The target is a YqcC-like domain-containing protein from Paraglaciecola, possibly a single domain of it. Its binding site combines helices and loops, and the binder is a 75-residue helical miniprotein.

Target sequence: MIMTRSHKEVEILILKLEQSLREAMLWSSFAPSVEALQSKLPFALDTMLFEQWLQFVFIPKMTEIVNTQGILPQNMHLLPMAEQCFGAADNQSAHMQVIKQIDLIFAIS

Starting binder: QEDESIFWELGFANDPTMMKLMKEMAALLKELRKILKNGDMDPETKKKIEKLKKEIKEVKEKLEKRMEELKKLLQ

The two are predicted to dock like this:
Amino acid sequence: MIMTRSHKEVEILILKLEQSLREAMLWSSFAPSVEALQSKLPFALDTMLFEQWLQFVFIPKMTEIVNTQGILPQNMHLLPMAEQCFGAADNQSAHMQVIKQIDLIFAIS
Amino acid sequence: QEDESIFWELGFANDPTMMKLMKEMAALLKELRKILKNGDMDPETKKKIEKLKKEIKEVKEKLEKRMEELKKLLQ
Repeated sequence: MIMTRSHKEVEILILKLEQSLREAMLWSSFAPSVEALQSKLPFALDTMLFEQWLQFVFIPKMTEIVNTQGILPQNMHLLPMAEQCFGAADNQSAHMQVIKQIDLIFAIS
Repeated sequence: QEDESIFWELGFANDPTMMKLMKEMAALLKELRKILKNGDMDPETKKKIEKLKKEIKEVKEKLEKRMEELKKLLQ
């Protein structure tokens, strides 16, 4: 029997992610433009910061999946981009630890 | 389209070429943003900005090309 992630576990981690970004002063008051949200690149790399992608794309979409009991993504690989964008100095930060936890629970395919 | 989940970009992160290009682009954009934040627009700084914009455009084109290659392999 393979253990899978649950919507409740994902909900807890998404809330922790928001809290950790707020505490790190990475939570923005300004949403990206409609054009920026239509980026065709992974993580909207060309139009917004990684923390903005987390705040305005990742968290809302995951929250919707949780609220509707929808199908969770099969792949999750946030950590390499988080390490690149936040830098090594943040490795022990709360938001980096939460991102590691998110990648871990989705490692079961 | 199930293989195109709402986070289709997460699947591309497993490709080593895509990951290298994404990291390169992130680094160039971080450097550009730092220069623009510090904001003196003397001629030397303007040359550096234009060089970075050109490099970013080149990496973006490589990313887009690799994304199209990977989409074809998934068909």

Binder helix 1 lies against target Trp53, Phe58, Lys61 and Pro73. Helices 2 and 3 meet the target loop around Leu41 and Pro42, and helix 2 also reaches target Pro80 and Gln84. All structures and binding effects here are computed, and only experiments could confirm them.

Q: Binder Phe7, in helix 1, touches target Phe58, Lys61, Met62 and Pro73. What does F7Q do?

A: It is predicted to stabilize the complex and is carried forward. Gln7 keeps only the Pro73 contact, while binder Ala13 shifts from target His77 to Phe43. The contacts do not explain the gain, though this position may prefer a polar side chain.

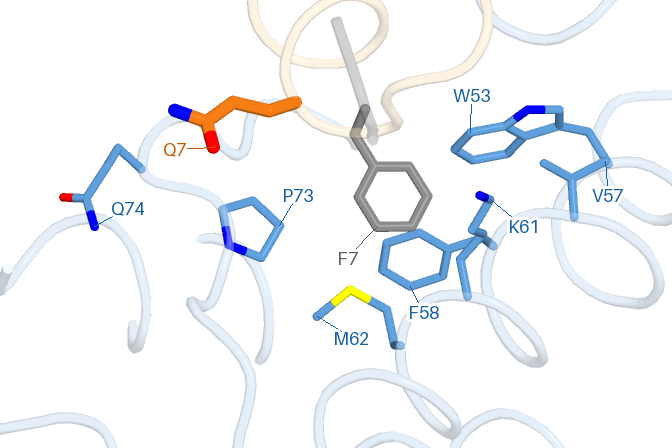
F7Q near target Phe58, Lys61 and Pro73, with the old side chain gray, the new one orange and target residues blue. Each close-up shows one of several predicted models, with close polar atoms joined by dashes; only those that persist from model to model count as bonds in the text.

Q: Binder Asp3, early in helix 1, has no lasting target contact. How does D3P fare?

A: The prediction is essentially unchanged, and Asp3 stays. Proline finds no partner either, and is probably tolerated because it sits near the start of the helix.

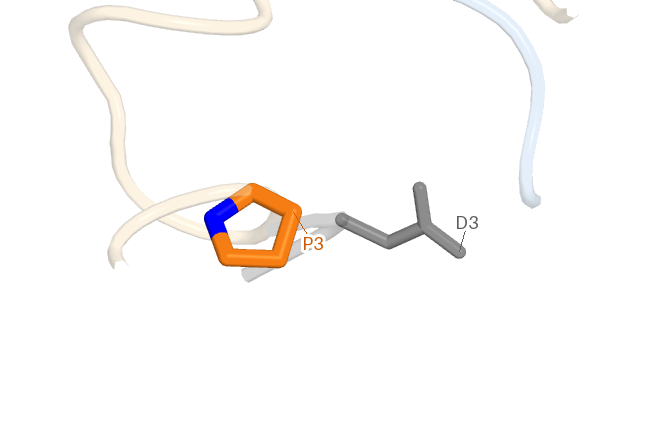
D3P, with the old binder overlaid on the new pose and no target residue close enough to draw.

Q: Binder Ala26, in helix 2, grazes target Leu45, Met81, Gln84 and Cys85. What follows from A26W?

A: The modelled interface deteriorates. Trp26 rests against Gln84 and Cys85, but binder Lys23, Met25 and Arg33 lose contacts. The bulky ring may prop the helix away from the target.

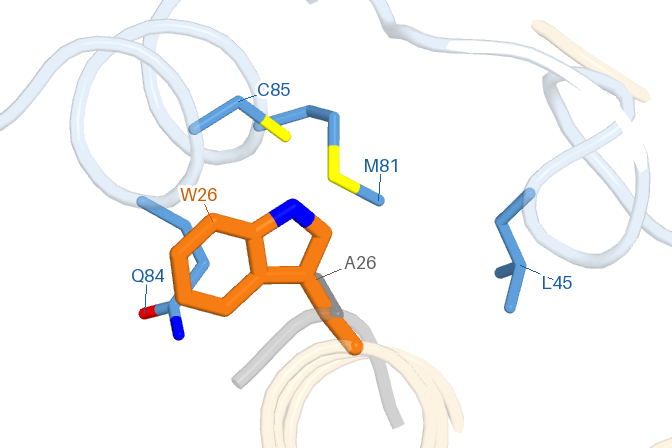
A26W beside target Leu45, Met81, Gln84 and Cys85.

Q: What if D3E, E9P, K30R and L63A come together? Binder Asp3 is unengaged, Glu9 hydrogen-bonds to target Trp53 and the Phe43 backbone, binder Lys30 brushes target Cys85, and binder Leu63 touches target Leu41.

A: This variant underperforms badly in silico. Arg30 bonds to the backbone of target Gln84 and Cys85, but Glu3 stays unengaged, Pro9 loses the hydrogen bonds and Ala63 hardly reaches Leu41. Proline may distort helix 1, though no mutation is isolated here.

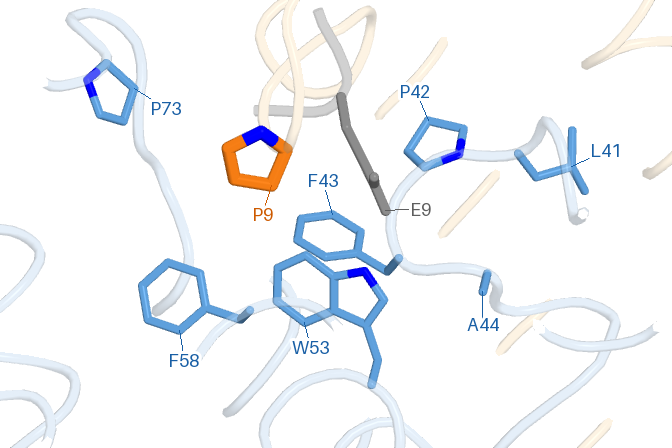
E9P near target Pro42, Phe43 and Trp53.

Q: Binder Gln7 rests on target Pro73. What happens with Q7S?

A: It performs about the same in silico, so Gln7 stays. Ser7 only grazes Pro73, and binder Leu10 gains target Asn75. Close packing at position 7 seems dispensable.

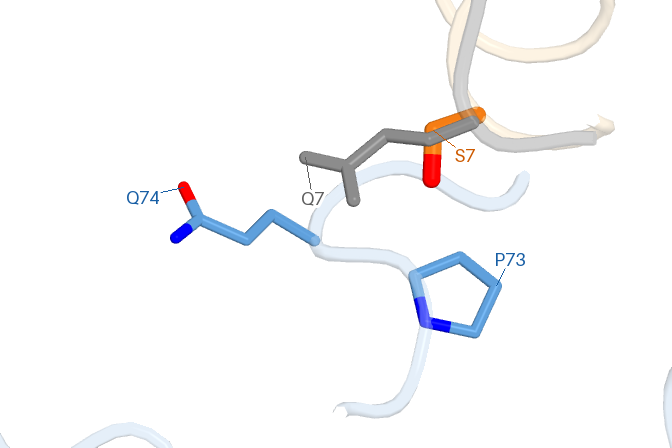
Q7S beside target Pro73 and Gln74.

Q: Binder Met67, in helix 3, lies against target Pro42. What is the effect of M67Y?

A: It is predicted to destabilize the complex greatly. Tyr67 makes no lasting contact, and binder Met18 and Met25 lose target Pro42 and Leu41, respectively. A rigid ring probably fits this loop less well than flexible methionine.

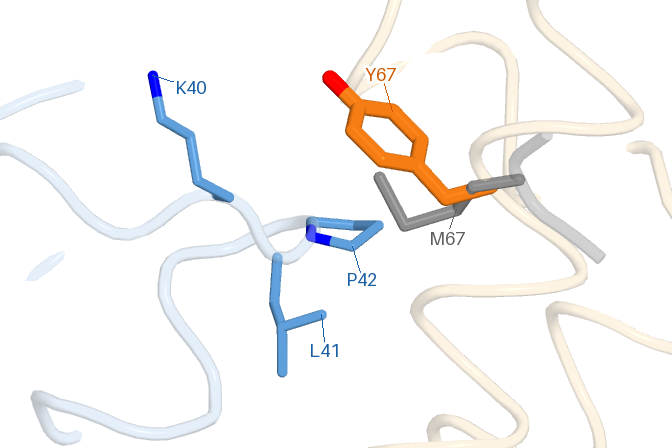
M67Y near target Lys40, Leu41 and Pro42.

Q: How do I6F, K23G, A26F and M67L fare together? The old binder residues touch, in order, target Trp53; Pro80 and Gln84; the Cys85 area, lightly; and Pro42.

A: The modelled interface deteriorates sharply. Phe6 reaches target Phe58, Lys61 and Met62, and Phe26 meets Cys85, but Gly23 and Leu67 scarcely touch the target. Glycine and added bulk may unsettle helix 2, although the blame cannot be apportioned.

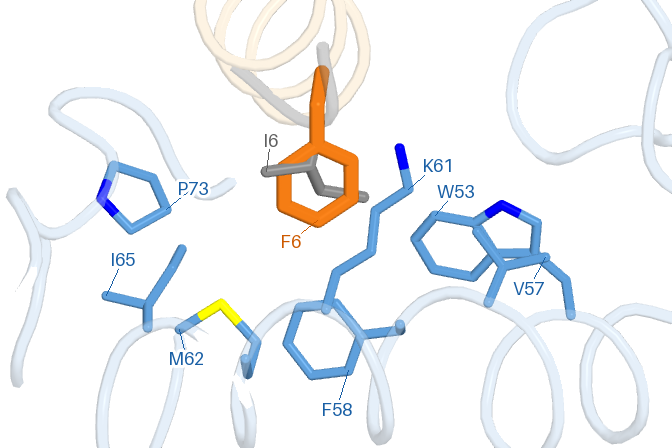
I6F in the combined variant, near target Trp53, Phe58, Lys61 and Met62.

Q: Binder Ile6, in helix 1, touches target Trp53. What does I6F do alone?

A: It outperforms the best design so far in silico and is kept alongside F7Q. Phe6 contacts target Phe58, Lys61, Met62, Ile65 and Pro73, while binder Leu10 takes up Trp53. The ring likely fills this largely nonpolar patch better, which suggests that the previous variant suffered from its accompanying mutations.

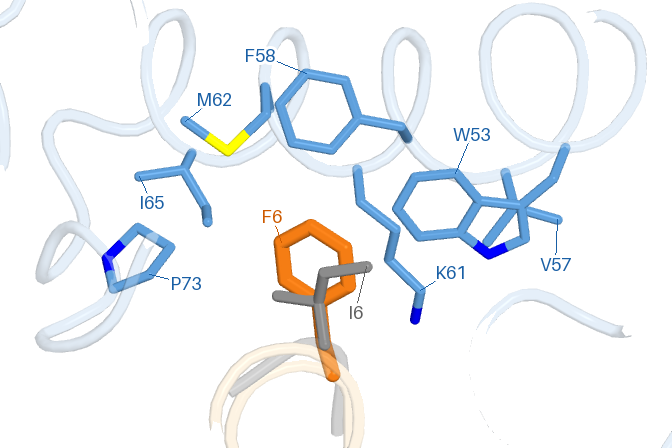
I6F alone, near target Phe58, Lys61, Met62, Ile65 and Pro73.

Q: Binder Ala13, in helix 1, now sits against target Phe43 and His77. What about A13F?

A: Strong destabilization of the complex is predicted. Phe13 adds target Leu78 and Met81, but binder Leu10 loses target Trp53, and binder Met25 loses target Leu41 and Asp46. The ring may act as a wedge.

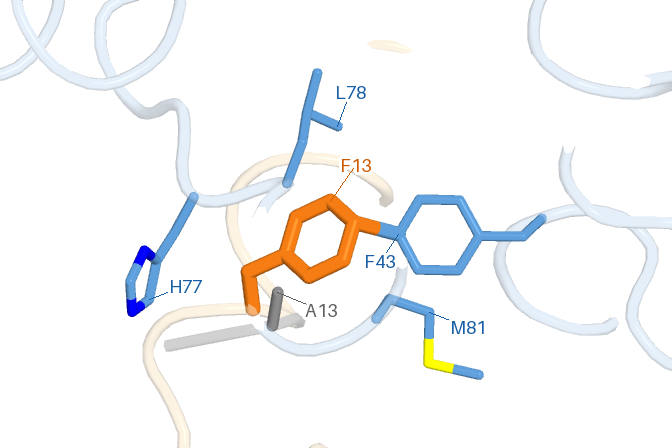
A13F among target Phe43, His77, Leu78 and Met81.

Q: What comes of L10V, G11A, M19Q and L29E? Binder Leu10 contacts target Trp53, Pro73 and Met76, and binder Met19 contacts target Pro80 and Met81. Binder Gly11 skims target Asn75, as binder Leu29 does target Leu45 and Asp46.

A: In silico, the variant underperforms by a wide margin. Val10 shifts to target Gln74 and Asn75, Ala11 and Gln19 lack steady contacts, and Glu29 remains near acidic Asp46. Lost nonpolar packing and charge repulsion could both contribute.

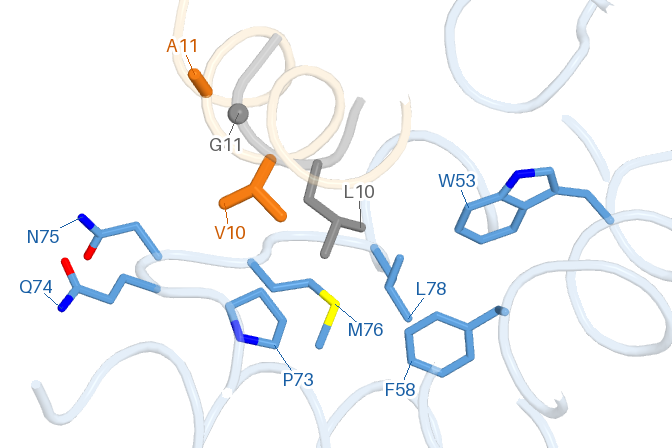
L10V and G11A near target Trp53, Pro73, Asn75 and Met76.

Q: Binder Gln7 now lightly touches target Pro73, Gln74 and Asn75. How does Q7L compare?

A: The modelled interface deteriorates. Leu7 settles on Pro73, but amid other rearrangements binder Asn14 loses its hydrogen bond to Asn75. Taken with phenylalanine and serine, this suggests that position 7 prefers polar residues.

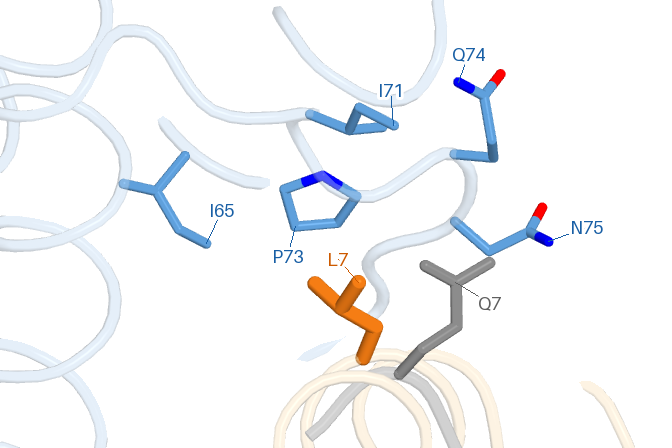
Q7L beside target Pro73, Gln74 and Asn75.

Q: Binder Phe6 contacts target Phe58, Lys61, Met62, Ile65 and Pro73. What does F6W do?

A: It is predicted to destabilize the complex severely. Trp6 keeps the same partners, but binder Ala13 and Met25 lose target Phe43 and Leu41, respectively. The larger ring may disturb how the rest of the binder sits.

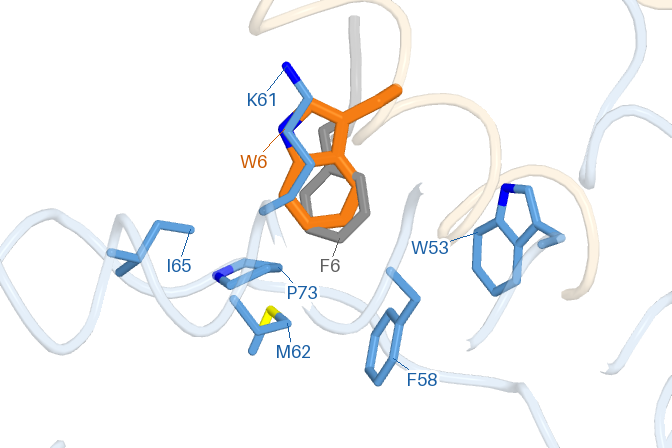
F6W near target Phe58, Lys61, Met62 and Ile65.

Q: What happens with F6T, E9S, K23P and A26Q? In order, the old binder residues cover the target's Phe58 patch, bond to Phe43 and Trp53, touch Pro80 and Gln84, and graze the Cys85 area.

A: The variant underperforms heavily in silico, and the pose shifts. Gln26 bonds to the backbone of target Leu45, Met48 and Phe50, but Thr6 retains only target Pro73, Ser9 loses the hydrogen bonds and Pro23 keeps only Gln84. Losing the ring and putting proline in helix 2 are both plausible causes.

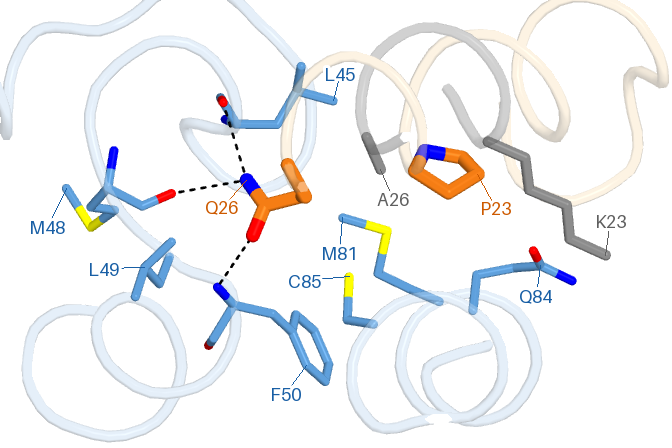
A26Q and K23P near target Leu45, Met48, Phe50 and Gln84.

Q: Binder Lys30, in helix 2, brushes target Gln84 and Cys85. What does the charge reversal K30E bring?

A: It is predicted to destabilize the complex. Glu30 has no lasting target contact. A positive side chain may better suit the target's backbone oxygens here.

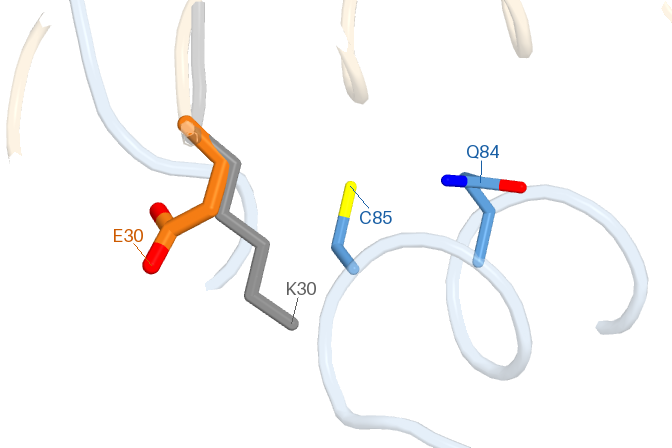
K30E beside target Gln84 and Cys85.

Q: Binder Glu9, in helix 1, touches target Pro42 and hydrogen-bonds to Phe43 and Trp53. How does E9Q fare?

A: The prediction hardly moves, and the mutation is not kept. Gln9 retains only Pro42, so those hydrogen bonds seem to bring little net benefit.

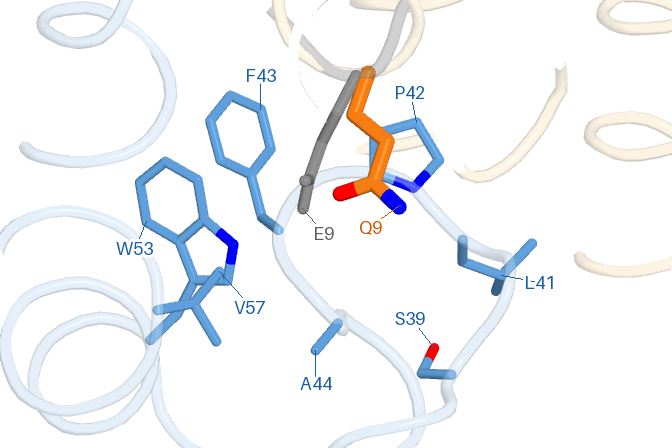
E9Q near target Pro42, Phe43 and Trp53.

Q: What about E9K, G11Q, M22L and K23L together? Binder Glu9 has the contacts just described, and Gly11 skims target Asn75. Binder Met22 touches target Pro42, Phe43 and Leu45, while binder Lys23 touches target Pro80 and Gln84.

A: The modelled interface improves, making this the best design so far. Lys9 bonds to the backbone of target Ser39 and lies along Lys40 and Pro42. Gln11 has no steady partner, Leu22 keeps methionine's contacts, and Leu23 adds target Met81. The new loop contacts and nonpolar packing may both help, but no single mutation can be credited.

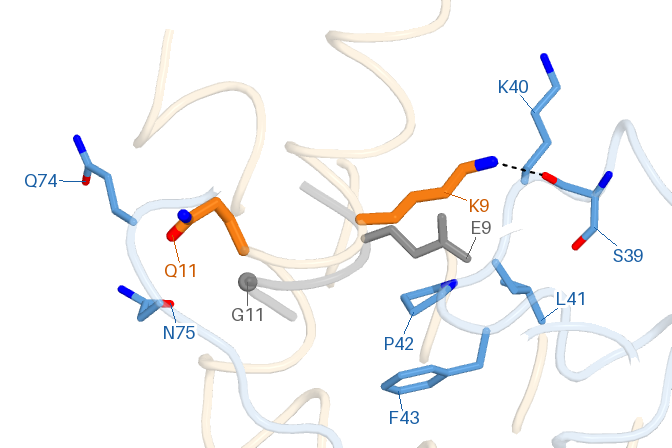
E9K and G11Q near target Ser39, Lys40, Pro42 and Asn75.

Q: Binder Phe6 now rests against target Val57, Phe58, Lys61 and Met62. What follows from F6H?

A: It underperforms in silico. His6 leaves that patch and only grazes target Lys40, Leu41 and Pro42. Binder Asp3 loses its salt bridge to Lys61, and binder Gln7 its bond to the backbone of target Ile71. Histidine is probably too polar to replace phenylalanine here.

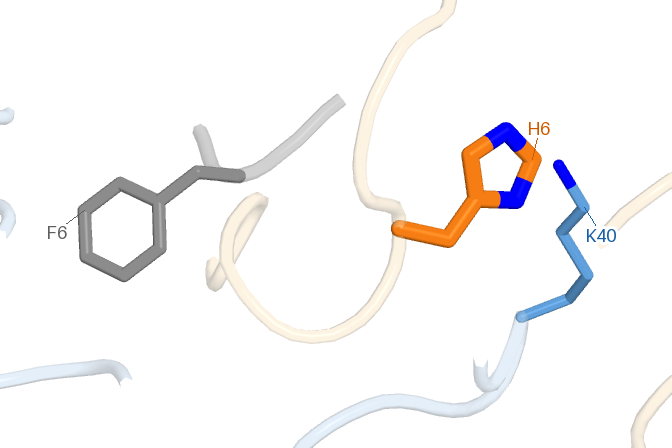
F6H near target Lys40, with the old binder overlaid on the new pose.

The best design overall carries I6F, F7Q, E9K, G11Q, M22L and K23L. It far outperforms the starting binder in silico, and its interface is predicted with confidence.

Final binder: QEDESFQWKLQFANDPTMMKLLLEMAALLKELRKILKNGDMDPETKKKIEKLKKEIKEVKEKLEKRMEELKKLLQ

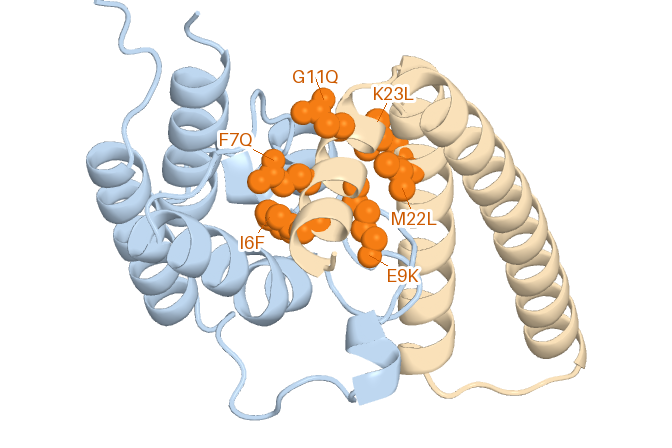
The final complex, with the target pale blue, the binder pale orange and side chains that differ from the start as orange spheres.

Against this target, the predictions favor nonpolar side chains of well-matched size. In binder helix 1, phenylalanine at position 6 suits the target's Phe58 patch better than isoleucine, tryptophan or histidine. Binder Leu10 covers target Trp53, Pro73 and Met76, and position 7 does best with polar glutamine or serine.

In the favored design, binder Met18, Leu22, Met25, Leu29, Leu63 and Met67 enclose the target loop from Leu41 to Leu45, while binder Met19 and Leu23 meet the helix around target Pro80. Binder Lys9 and Lys30 bond to the target backbone, and binder Lys60 pairs with target Asp46.

The predictions argue against large rings at binder positions 13, 26 and 67, and against glutamate at 30. Mid-helix proline or added glycine also looks risky, though these appear only in combined variants. A side chain that gains contacts of its own can still be disfavored when the rest of the binder loses its fit.